# An antibody Fv against the Ahrensia ribonuclease P protein

The binder, an antibody Fv, covered a patch of the Ahrensia ribonuclease P protein component made up of the N-terminus, a charged loop leading into a strand, and a neighbouring helix with the loop after it. All structures and binding effects described here were predicted by a model, and none is an experimental finding.

Target: MMRKRAEFLSARNGVRATAKALRCEAQIVGENRDHPRIGFTVTKKNGNAVKRNRIKRRMRAAIQSAKNLKMRDGNNYVFIAKPNALTVPFVTLQSDIADLIRKSHKRLDVRPAAHNAKPDV

Starting design: VH: EVQLVESGGGLVQPGGSLRLSCAASGFTSYLYPVHWVRKAPGKGLEWVARISGNSGTTRYADSVKGRFTISADTSKNTAYLQMNSLRAEDTAVYYCSRQDLLFYYYMEYWGQGTLVTVSS VL: DIQMTQSPSSLSASVGDRVTITCRASQDVENEVAWYQEKPGKAPKLLIYSASRLESGVPSRFSGSRSGTDFTLTISSLQPEDFATYYCQQYYSRPRTFGQGTKVEIK

Backbone model:
């Protein structure tokens, strides 16, 4: 899990994607890393602390149970709740996460960045 | 309850082959990365291989590249380590372990190990 | 590869002693270091993750700390069940690497 906001402050290396109940900000931070990193953002606009913690728990459960996510080692993914994230069906959260990862990878793969990215699966 | 059970170890001659199995229960093994770690006699723990079910990505230690292949069968919740061209230095207890996917990425659950002896 | 240099390789101590084991990483690994306990004939057991976080069910006499690339496992009051071999592991960068291990023996 991403521990600090500073890990994700470089907009120059990041991309954004949007889905029904969630958004995602993704970036490449190190290709020799042995795992992805995942973060969740739920702002005060989503409700009080109890509601925000429930949204975070639903998002974590959705990513743990979603199939075919294909997250890449060395990438950071921050999932950001939209206002409706509390109330949408659980399966919507699952499909949103998969869709956001796919969209993020498309956008990362077409960027004319430095040649430090690997053609790795 | 999360459980990992290794099997398939035994005595084999140099140049031979063995296939290790890691049967998982209590979680969907294909979603969480599975690792193989070995401990040779008189030596410490050495990471051997990883398969990540969510990406299909495999990774190997340099000492085993080209000789070992990690795979998984999601219908059986089982990971495998195919070991070919075995050498005396591959003699070890082989453990499988499940990685935490989401939060901290450490090797959380370990099997009991299976002994592989490569000797003429 | 990131080397984890663990010391000492072995130590002898009495029940009740404070035991300290160290690992130095050859490069920055942030806090992505775990400590494992290994007893003969048993699976390795996770004690500490994220350098300093205690795994559920592990006695509070175990603790971990980080100073830069130096990592420490401490047993504040050694118990008979604690004689075992202890390993640090970095999981920051591939390949994941373990320290050489520290065998803790009771006098």
């Amino acid at each position: 899990m991403m521990r600090k906001r500073a890990e994700f402050l470089s907009a120059r290396n990041g991309v954004r994607a949007t889905a029904k109940a969630l958004r995602c900000e993704a970036q490449i931070v190190g290709e020799n890393r042995d795992h992805p990193r995942i973060g969740f953002t739920v702002t005060k606009k989503n409700g009080n602390a109890v509601k925000r913690n429930r949204i975070k728990r639903r998002m974590r459960a959705a990513i743990q149970s979603a199939k075919n996510l294909k997250m890449r080692d060395g990438n950071n993914y921050v999932f950001i709740a939209k206002p409706n994230a509390l109330t949408v069906p659980f399966v919507t959260l699952q499909s949103d996460i998969a869709d956001l990862i796919r969209k993020s990878h498309k956008r990362l793969d077409v960027r004319p960045a430095a040649h430090n990215a690997k053609p790795d699966v | 309850e999360v459980q990992l059970v290794e099997s398939g170890g035994g005595l084999v001659q140099p140049g031979g082959s063995l296939r290790l199995s890691c049967a998982a229960s209590g979680f969907t093994s294909y979603l969480y990365p599975v690792h193989w770690v070995r401990k040779a006699p008189g030596k410490g723990l050495e990471w051997v291989a990883r398969i990540s079910g969510n990406s299909g990505t495999t990774r190997y230690a340099d000492s085993v590249k080209g000789r070992f292949t990690i795979s998984a069968d999601t219908s059986k919740n089982t990971a495998y380590l195919q070991m070919n061209s075995l050498r005396a230095e591959d003699t070890a207890v082989y453990y499988c372990s499940r990685q935490d996917l989401l939060f901290y990425y450490y090797m959380e659950y370990w099997g009991q190990g299976t002994l592989v002896t490569v000797s003429s | 590869d990131i080397q984890m240099t663990q010391s000492p390789s072995s130590l002898s101590a009495s029940v009740g002693d404070r035991v300290t084991i160290t690992c130095r990483a050859s490069q920055d690994v942030e806090n992505e270091v775990a400590w494992y306990q290994e007893k003969p004939g048993k699976a390795p057991k996770l004690l500490i993750y994220s350098a300093s976080r205690l795994e559920s069910g592990v006695p509070s006499r175990f603790s971990g700390s980080r100073s830069g690339t130096d990592f420490t496992l401490t047993i504040s009051s050694l118990q008979p069940e604690d004689f075992a071999t202890y390993y640090c592991q970095q999981y920051y960068s591939r390949p994941r690497t373990f320290g050489q291990g520290t065998k803790v023996e009771i006098k």

Binder residues carry the prefix H: (heavy chain) or L: (light chain), and target residues have none. Numbering is sequential along each chain. Each step was made on the best design so far, called the reference, and compared with it.

## The charged loop and adjoining strand

Step 1, H:Y105M + L:Y91F, was predicted to bind more weakly than the starting design, which remained the reference. In CDR-H3, H:Y105 had lain against H35, P36 and R37 and hydrogen-bonded to the backbone of M1 and P36, whereas L:Y91 had only grazed D34 and H35. Losing the H:Y105 ring and hydroxyl was a plausible cause, but the mutant could not be placed reliably on the target.

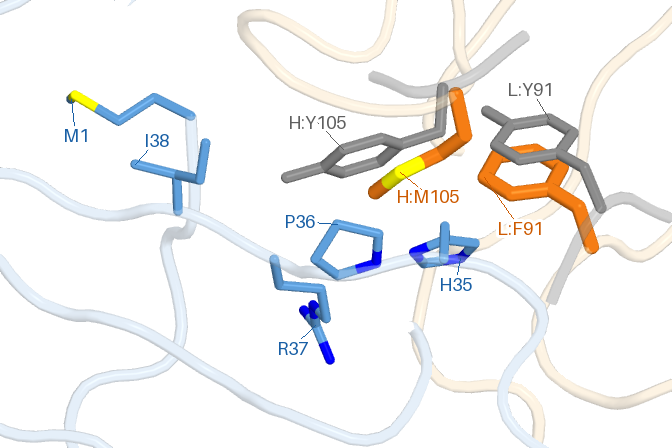
H:Y105M + L:Y91F beside M1 and H35 to I38, with old side chains gray, new ones orange and target residues blue. Each close-up shows one of several predicted models, with close polar atoms joined by dashes; the text goes by what most predictions agree on, which may be fewer bonds.

Step 2, H:L31W + L:R94L, also weakened predicted binding and was dropped. From CDR-L3, L:R94 had hydrogen-bonded to the backbone of E31, N32 and R33 and formed a salt bridge with D73. Leucine merely rested against D34, probably a poor match for so polar a loop. However, the tryptophan in CDR-H1 reached M71 and the binder shifted, so either mutation could have been responsible.

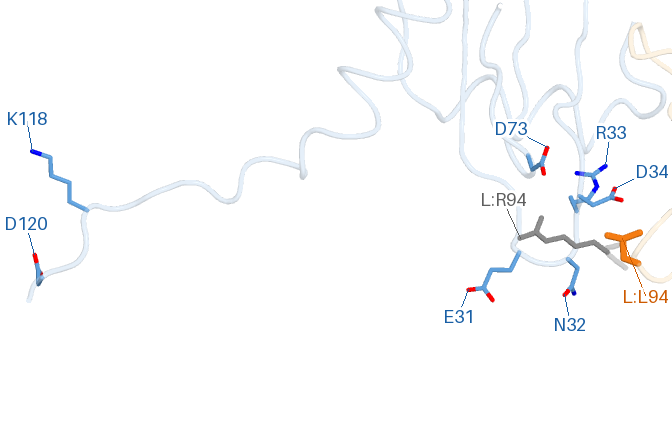
L:R94L with E31 to D34 and D73.

Step 3, L:Y92N + L:R94N, left predicted binding about the same, and the reference stood. Contacts with E31, R33 and D73 disappeared, but both asparagines kept their backbone-to-backbone hydrogen bonds, L:N92 with D34 and L:N94 with N32. Since L:L94 had lost the latter bond, main-chain pairing may have mattered more here than the arginine's salt bridge.

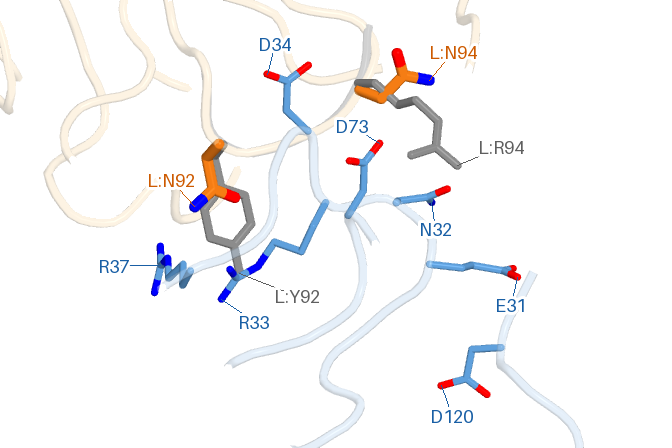
L:Y92N + L:R94N with E31 to D34, R37 and D73.

## The loop after the helix

Step 4, H:Y30D + H:P33Y + L:Y92N, was predicted to bind more tightly and became the reference. Neither CDR-H1 position had made steady contact before. Now H:D30 hydrogen-bonded to the N68 backbone, H:Y33 leaned on D73 and hydrogen-bonded to it, and their neighbours engaged Q64, K67 and L69. L:N92 again gave up R33 while holding D34. The wider reach of CDR-H1 was the likeliest explanation, although no mutation was tested alone.

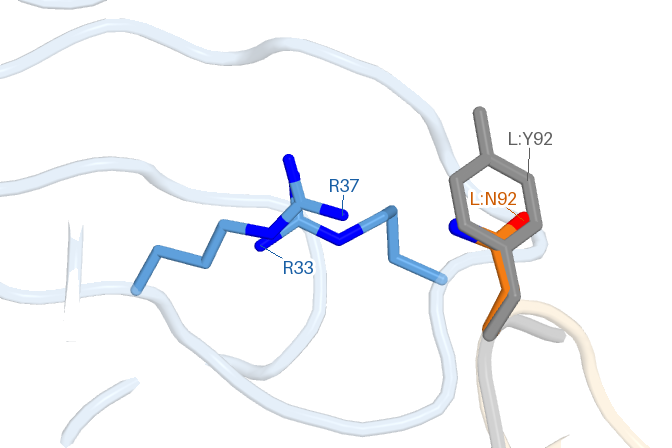
L:Y92N beside R33 and R37.

In step 5, H:R50N + H:N54D + H:L102Y made no clear difference to predicted binding and was not kept. Replacing H:R50 in CDR-H2 removed salt bridges to D34 and D73. Meanwhile, H:D54 bonded to the backbone from N68 to K70, where asparagine had held only K70, and H:Y102 traded Q64 for L69 and M71 while staying on I38 and I63. Gains and losses may have cancelled.

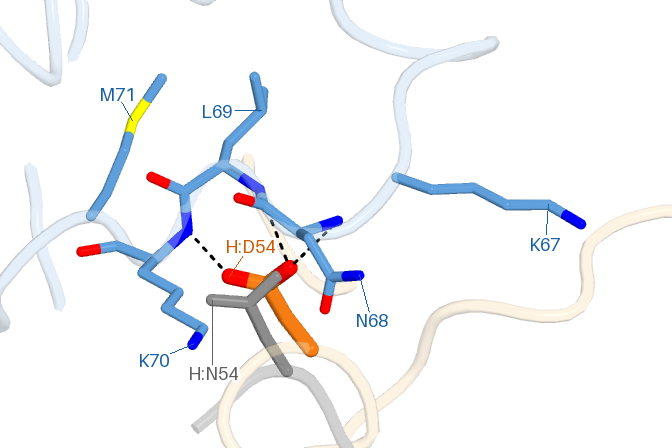
H:N54D beside K67 to M71.

## Around D34, R37 and D73

Step 6, H:R50N + L:R94D, was predicted to bind far more weakly and was discarded. H:R50 had paired with D34 and D73, and L:R94 had lain along E31 to D34. No dependable complex emerged for the mutant. Each arginine had been replaced by asparagine in an earlier combination without net cost, so the trouble may have been removing both, or putting a carboxylate beside acidic target residues.

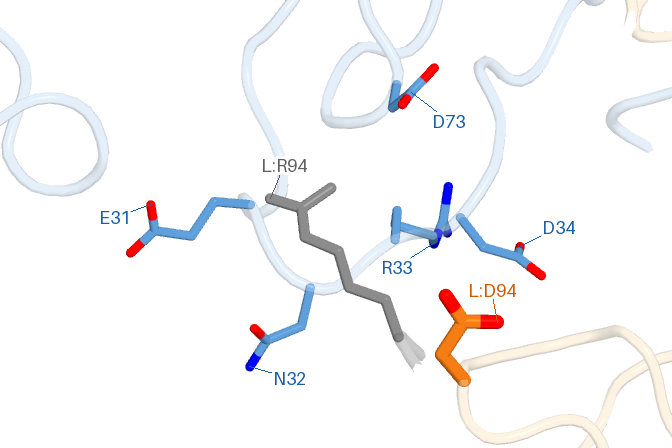
L:R94D with E31 to D34 and D73.

With step 7, H:T28Y + H:Y33N + L:E32M, predicted binding was again far weaker, and the reference held. H:Y28 lost the backbone hydrogen bond to K67, and the short H:N33 no longer reached D73. In CDR-L1, L:M32 still touched R37 but lacked the glutamate's salt bridge to it and hydrogen bond to H35. The loss of polar anchors on both chains probably added up.

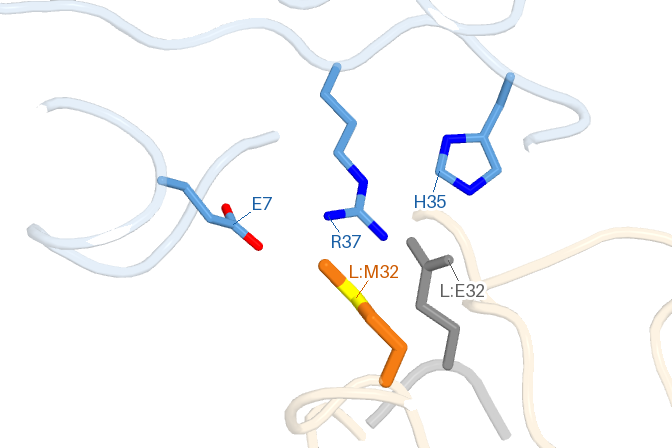
L:E32M with E7, H35 and R37.

## The target's termini and the strand

Step 8, H:R50H + H:Y105L, gave weaker predicted binding and was set aside. Histidine, shorter and mostly uncharged, formed neither of the arginine's salt bridges. H:L105 stayed against H35 and R37 but, having no hydroxyl, lost the hydrogen bonds to the backbone of M1, P36 and I38. H:F103 also lost its backbone bond with M1. Either mutation could have contributed.

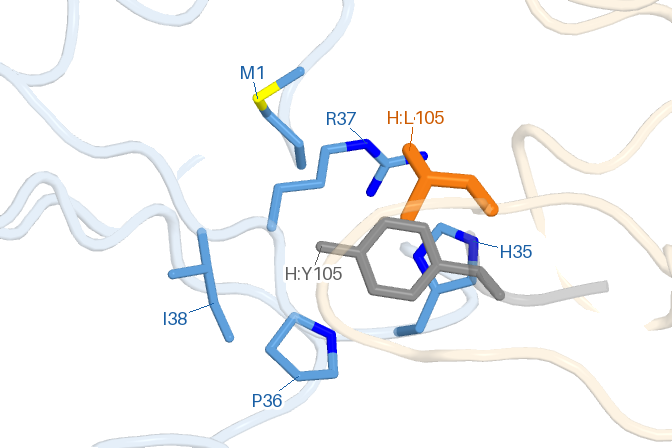
H:Y105L with M1 and H35 to I38.

Step 9, H:N54G + H:F103L, tightened predicted binding and gave a new reference. Glycine gave up the hydrogen bonds with K70, while H:L103 kept its hold on M1 without the phenylalanine's contacts to R60 and Q64. Elsewhere, H:Y33 met D120 and V121 at the target's C-terminus, and H:S52 met V121. The mutated positions themselves mainly lost contacts, so their interactions did not explain the gain.

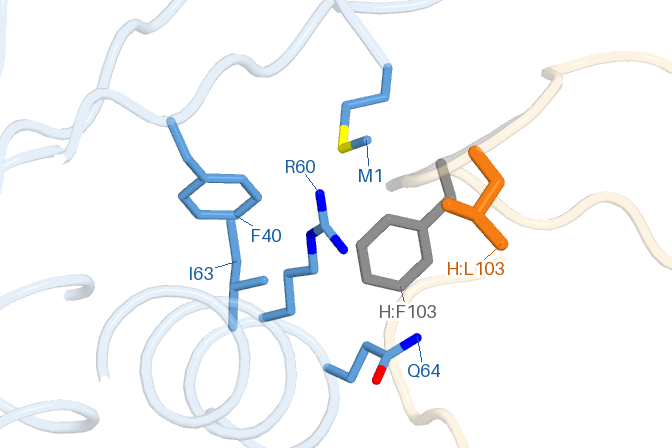
H:F103L with M1, F40, R60, I63 and Q64.

Step 10, H:Y33K + H:S55Q + H:L103K, was predicted to bind more weakly and was not carried forward. H:K33 formed a salt bridge with D73 but lost the tyrosine's contacts with D120 and V121. H:Q55 moved from V121 to K70 and M71, and H:K103 kept the backbone bond with M1 without packing against it. The new polar contacts apparently did not repay the lost packing, perhaps because lysine is costly to withdraw from water.

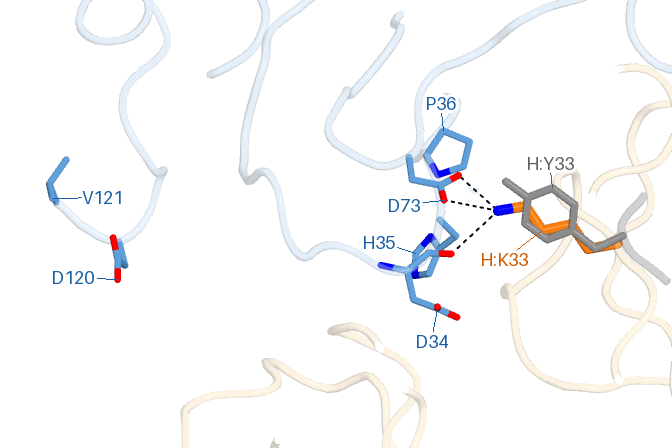
H:Y33K with D34 to P36, D73, D120 and V121.

Predicted binding also weakened in step 11, H:S52A + H:L101F + H:Y104M, leaving the reference unchanged. H:F101 settled against P36, I38 and M71, but positions H:52, H:101 and H:33 all lost V121, and H:L31 lost M71. H:Y104 had only brushed M1, and methionine found no steady partner. The larger ring at H:101 may have displaced its neighbours, though this was not isolated.

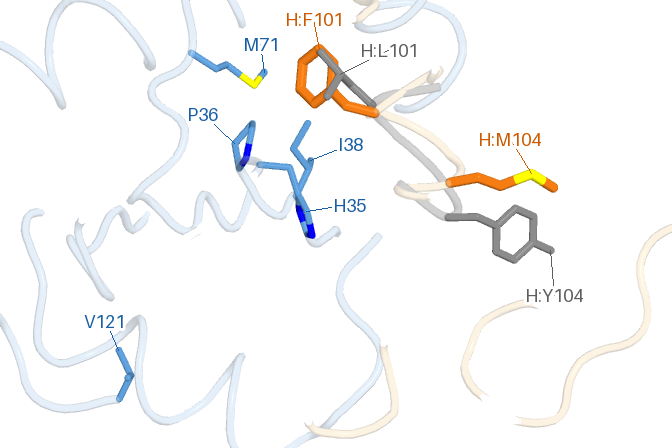
H:L101F + H:Y104M with H35, P36, I38, M71 and V121.

## The end of the helix

Step 12, H:L31I + L:S93L, was predicted to bind more tightly and replaced the reference. H:I31 touched Q64, where leucine had touched I63 and M71. L:L93 rested against N32, which serine had scarcely reached. That added packing may have helped, but the contacts gave no clear account. H:Y33 and H:S52 lost their packing on the target's C-terminus, suggesting that it was dispensable.

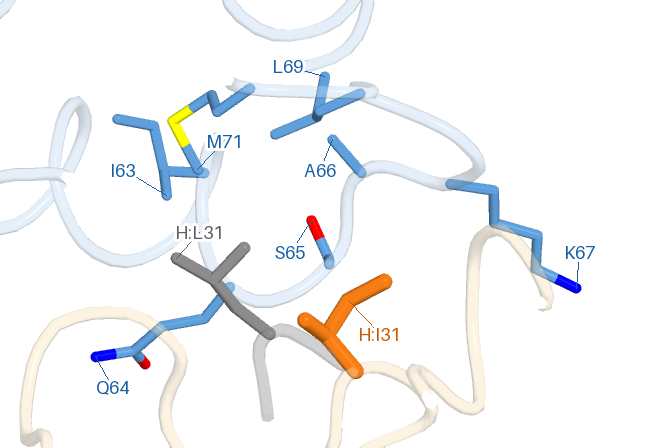
H:L31I with I63 to K67, L69 and M71.

Step 13, H:D30N + H:G53P, brought tighter predicted binding, and both mutations were kept. H:D30 had by then only leaned on K67, whereas H:N30 paired backbone to backbone with Q64 and hydrogen-bonded to the S65 backbone. Unlike aspartate, asparagine can donate a side-chain hydrogen bond, which may suit the exposed carbonyls at a helix end. Position H:53 made no steady contact in either form, although proline could have stiffened CDR-H2.

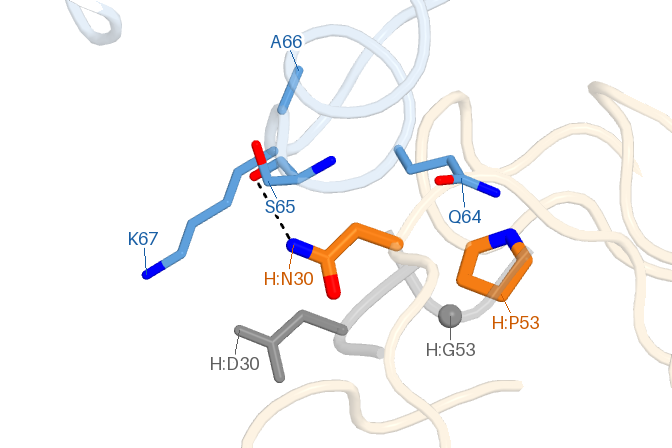
H:D30N + H:G53P with Q64 to K67.

## Between M1 and the strand

Step 14, H:S55T + H:Y105N + L:V33L, was predicted to bind about as tightly as the reference and was not adopted. H:T55 touched K70 as serine had, and position L:33 stayed out of steady contact. H:N105 hydrogen-bonded to H35 but lost M1, R37 and I38, and its CDR-H3 neighbours lost contacts with M1 and R60. The contacts did not explain why this cost so little, though a polar side chain may have partly replaced the tyrosine.

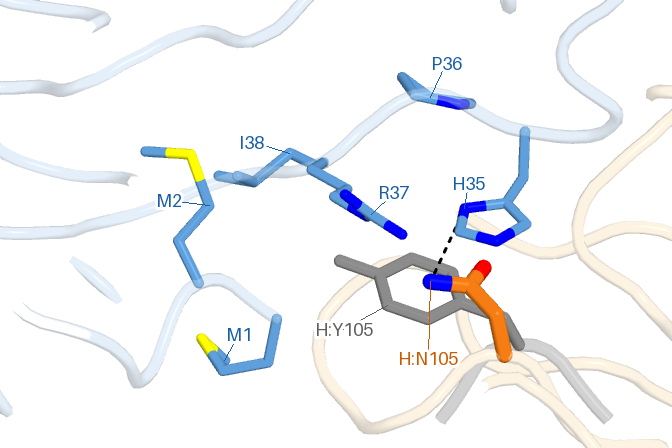
H:Y105N with M1, M2 and H35 to I38.

## The whole interface

The best design came from step 13 and was predicted to bind far more tightly than the start, with a confidently modelled interface. It carried H:Y30N + H:L31I + H:P33Y + H:G53P + H:N54G + H:F103L + L:Y92N + L:S93L.

Final design: VH: EVQLVESGGGLVQPGGSLRLSCAASGFTSNIYYVHWVRKAPGKGLEWVARISPGSGTTRYADSVKGRFTISADTSKNTAYLQMNSLRAEDTAVYYCSRQDLLLYYYMEYWGQGTLVTVSS VL: DIQMTQSPSSLSASVGDRVTITCRASQDVENEVAWYQEKPGKAPKLLIYSASRLESGVPSRFSGSRSGTDFTLTISSLQPEDFATYYCQQYNLRPRTFGQGTKVEIK

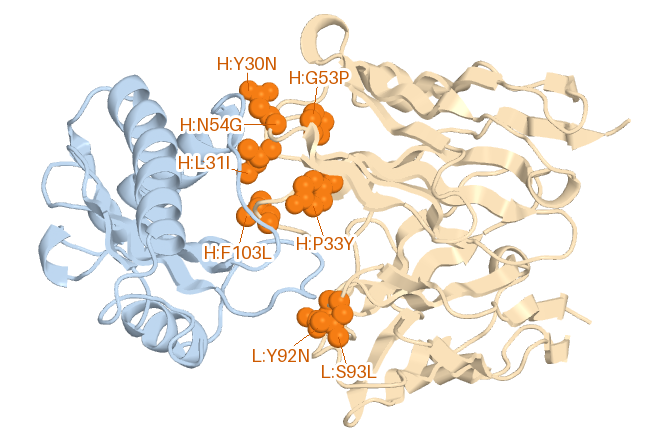
The final complex, with the target pale blue, the binder pale orange and side chains that differ from the start as orange spheres.

Because mutations always came in groups, preferences at single positions remained inferences. On the target's hydrophobic patch, the predictions favored aliphatic side chains. In the final model, H:I31 lay on I63, L69 and M71, H:L101 on P36 and M71, H:L102 on I38, F40 and the helix, and H:L103 on M1. Around these, they favored hydrogen bonding: asparagine at H:30 for the helix end, tyrosine at H:33 for D73, and tyrosine at H:105 for the M1 and I38 backbone, with asparagine apparently tolerated there.

Along the charged loop and strand, the predictions favored backbone pairing through L:92 and L:94, with leucine between them against N32. Complementary charges completed the site, with L:E32 facing R37, L:R96 facing D34 and H:R50 facing D73. The predictions disfavored combinations that put methionine or leucine at H:105, leucine at L:94, lysine at H:33 and H:103, or phenylalanine at H:101. The largest predicted losses came from removing H:R50 while making L:94 acidic, and from a combination that stripped both H:Y33 and L:E32.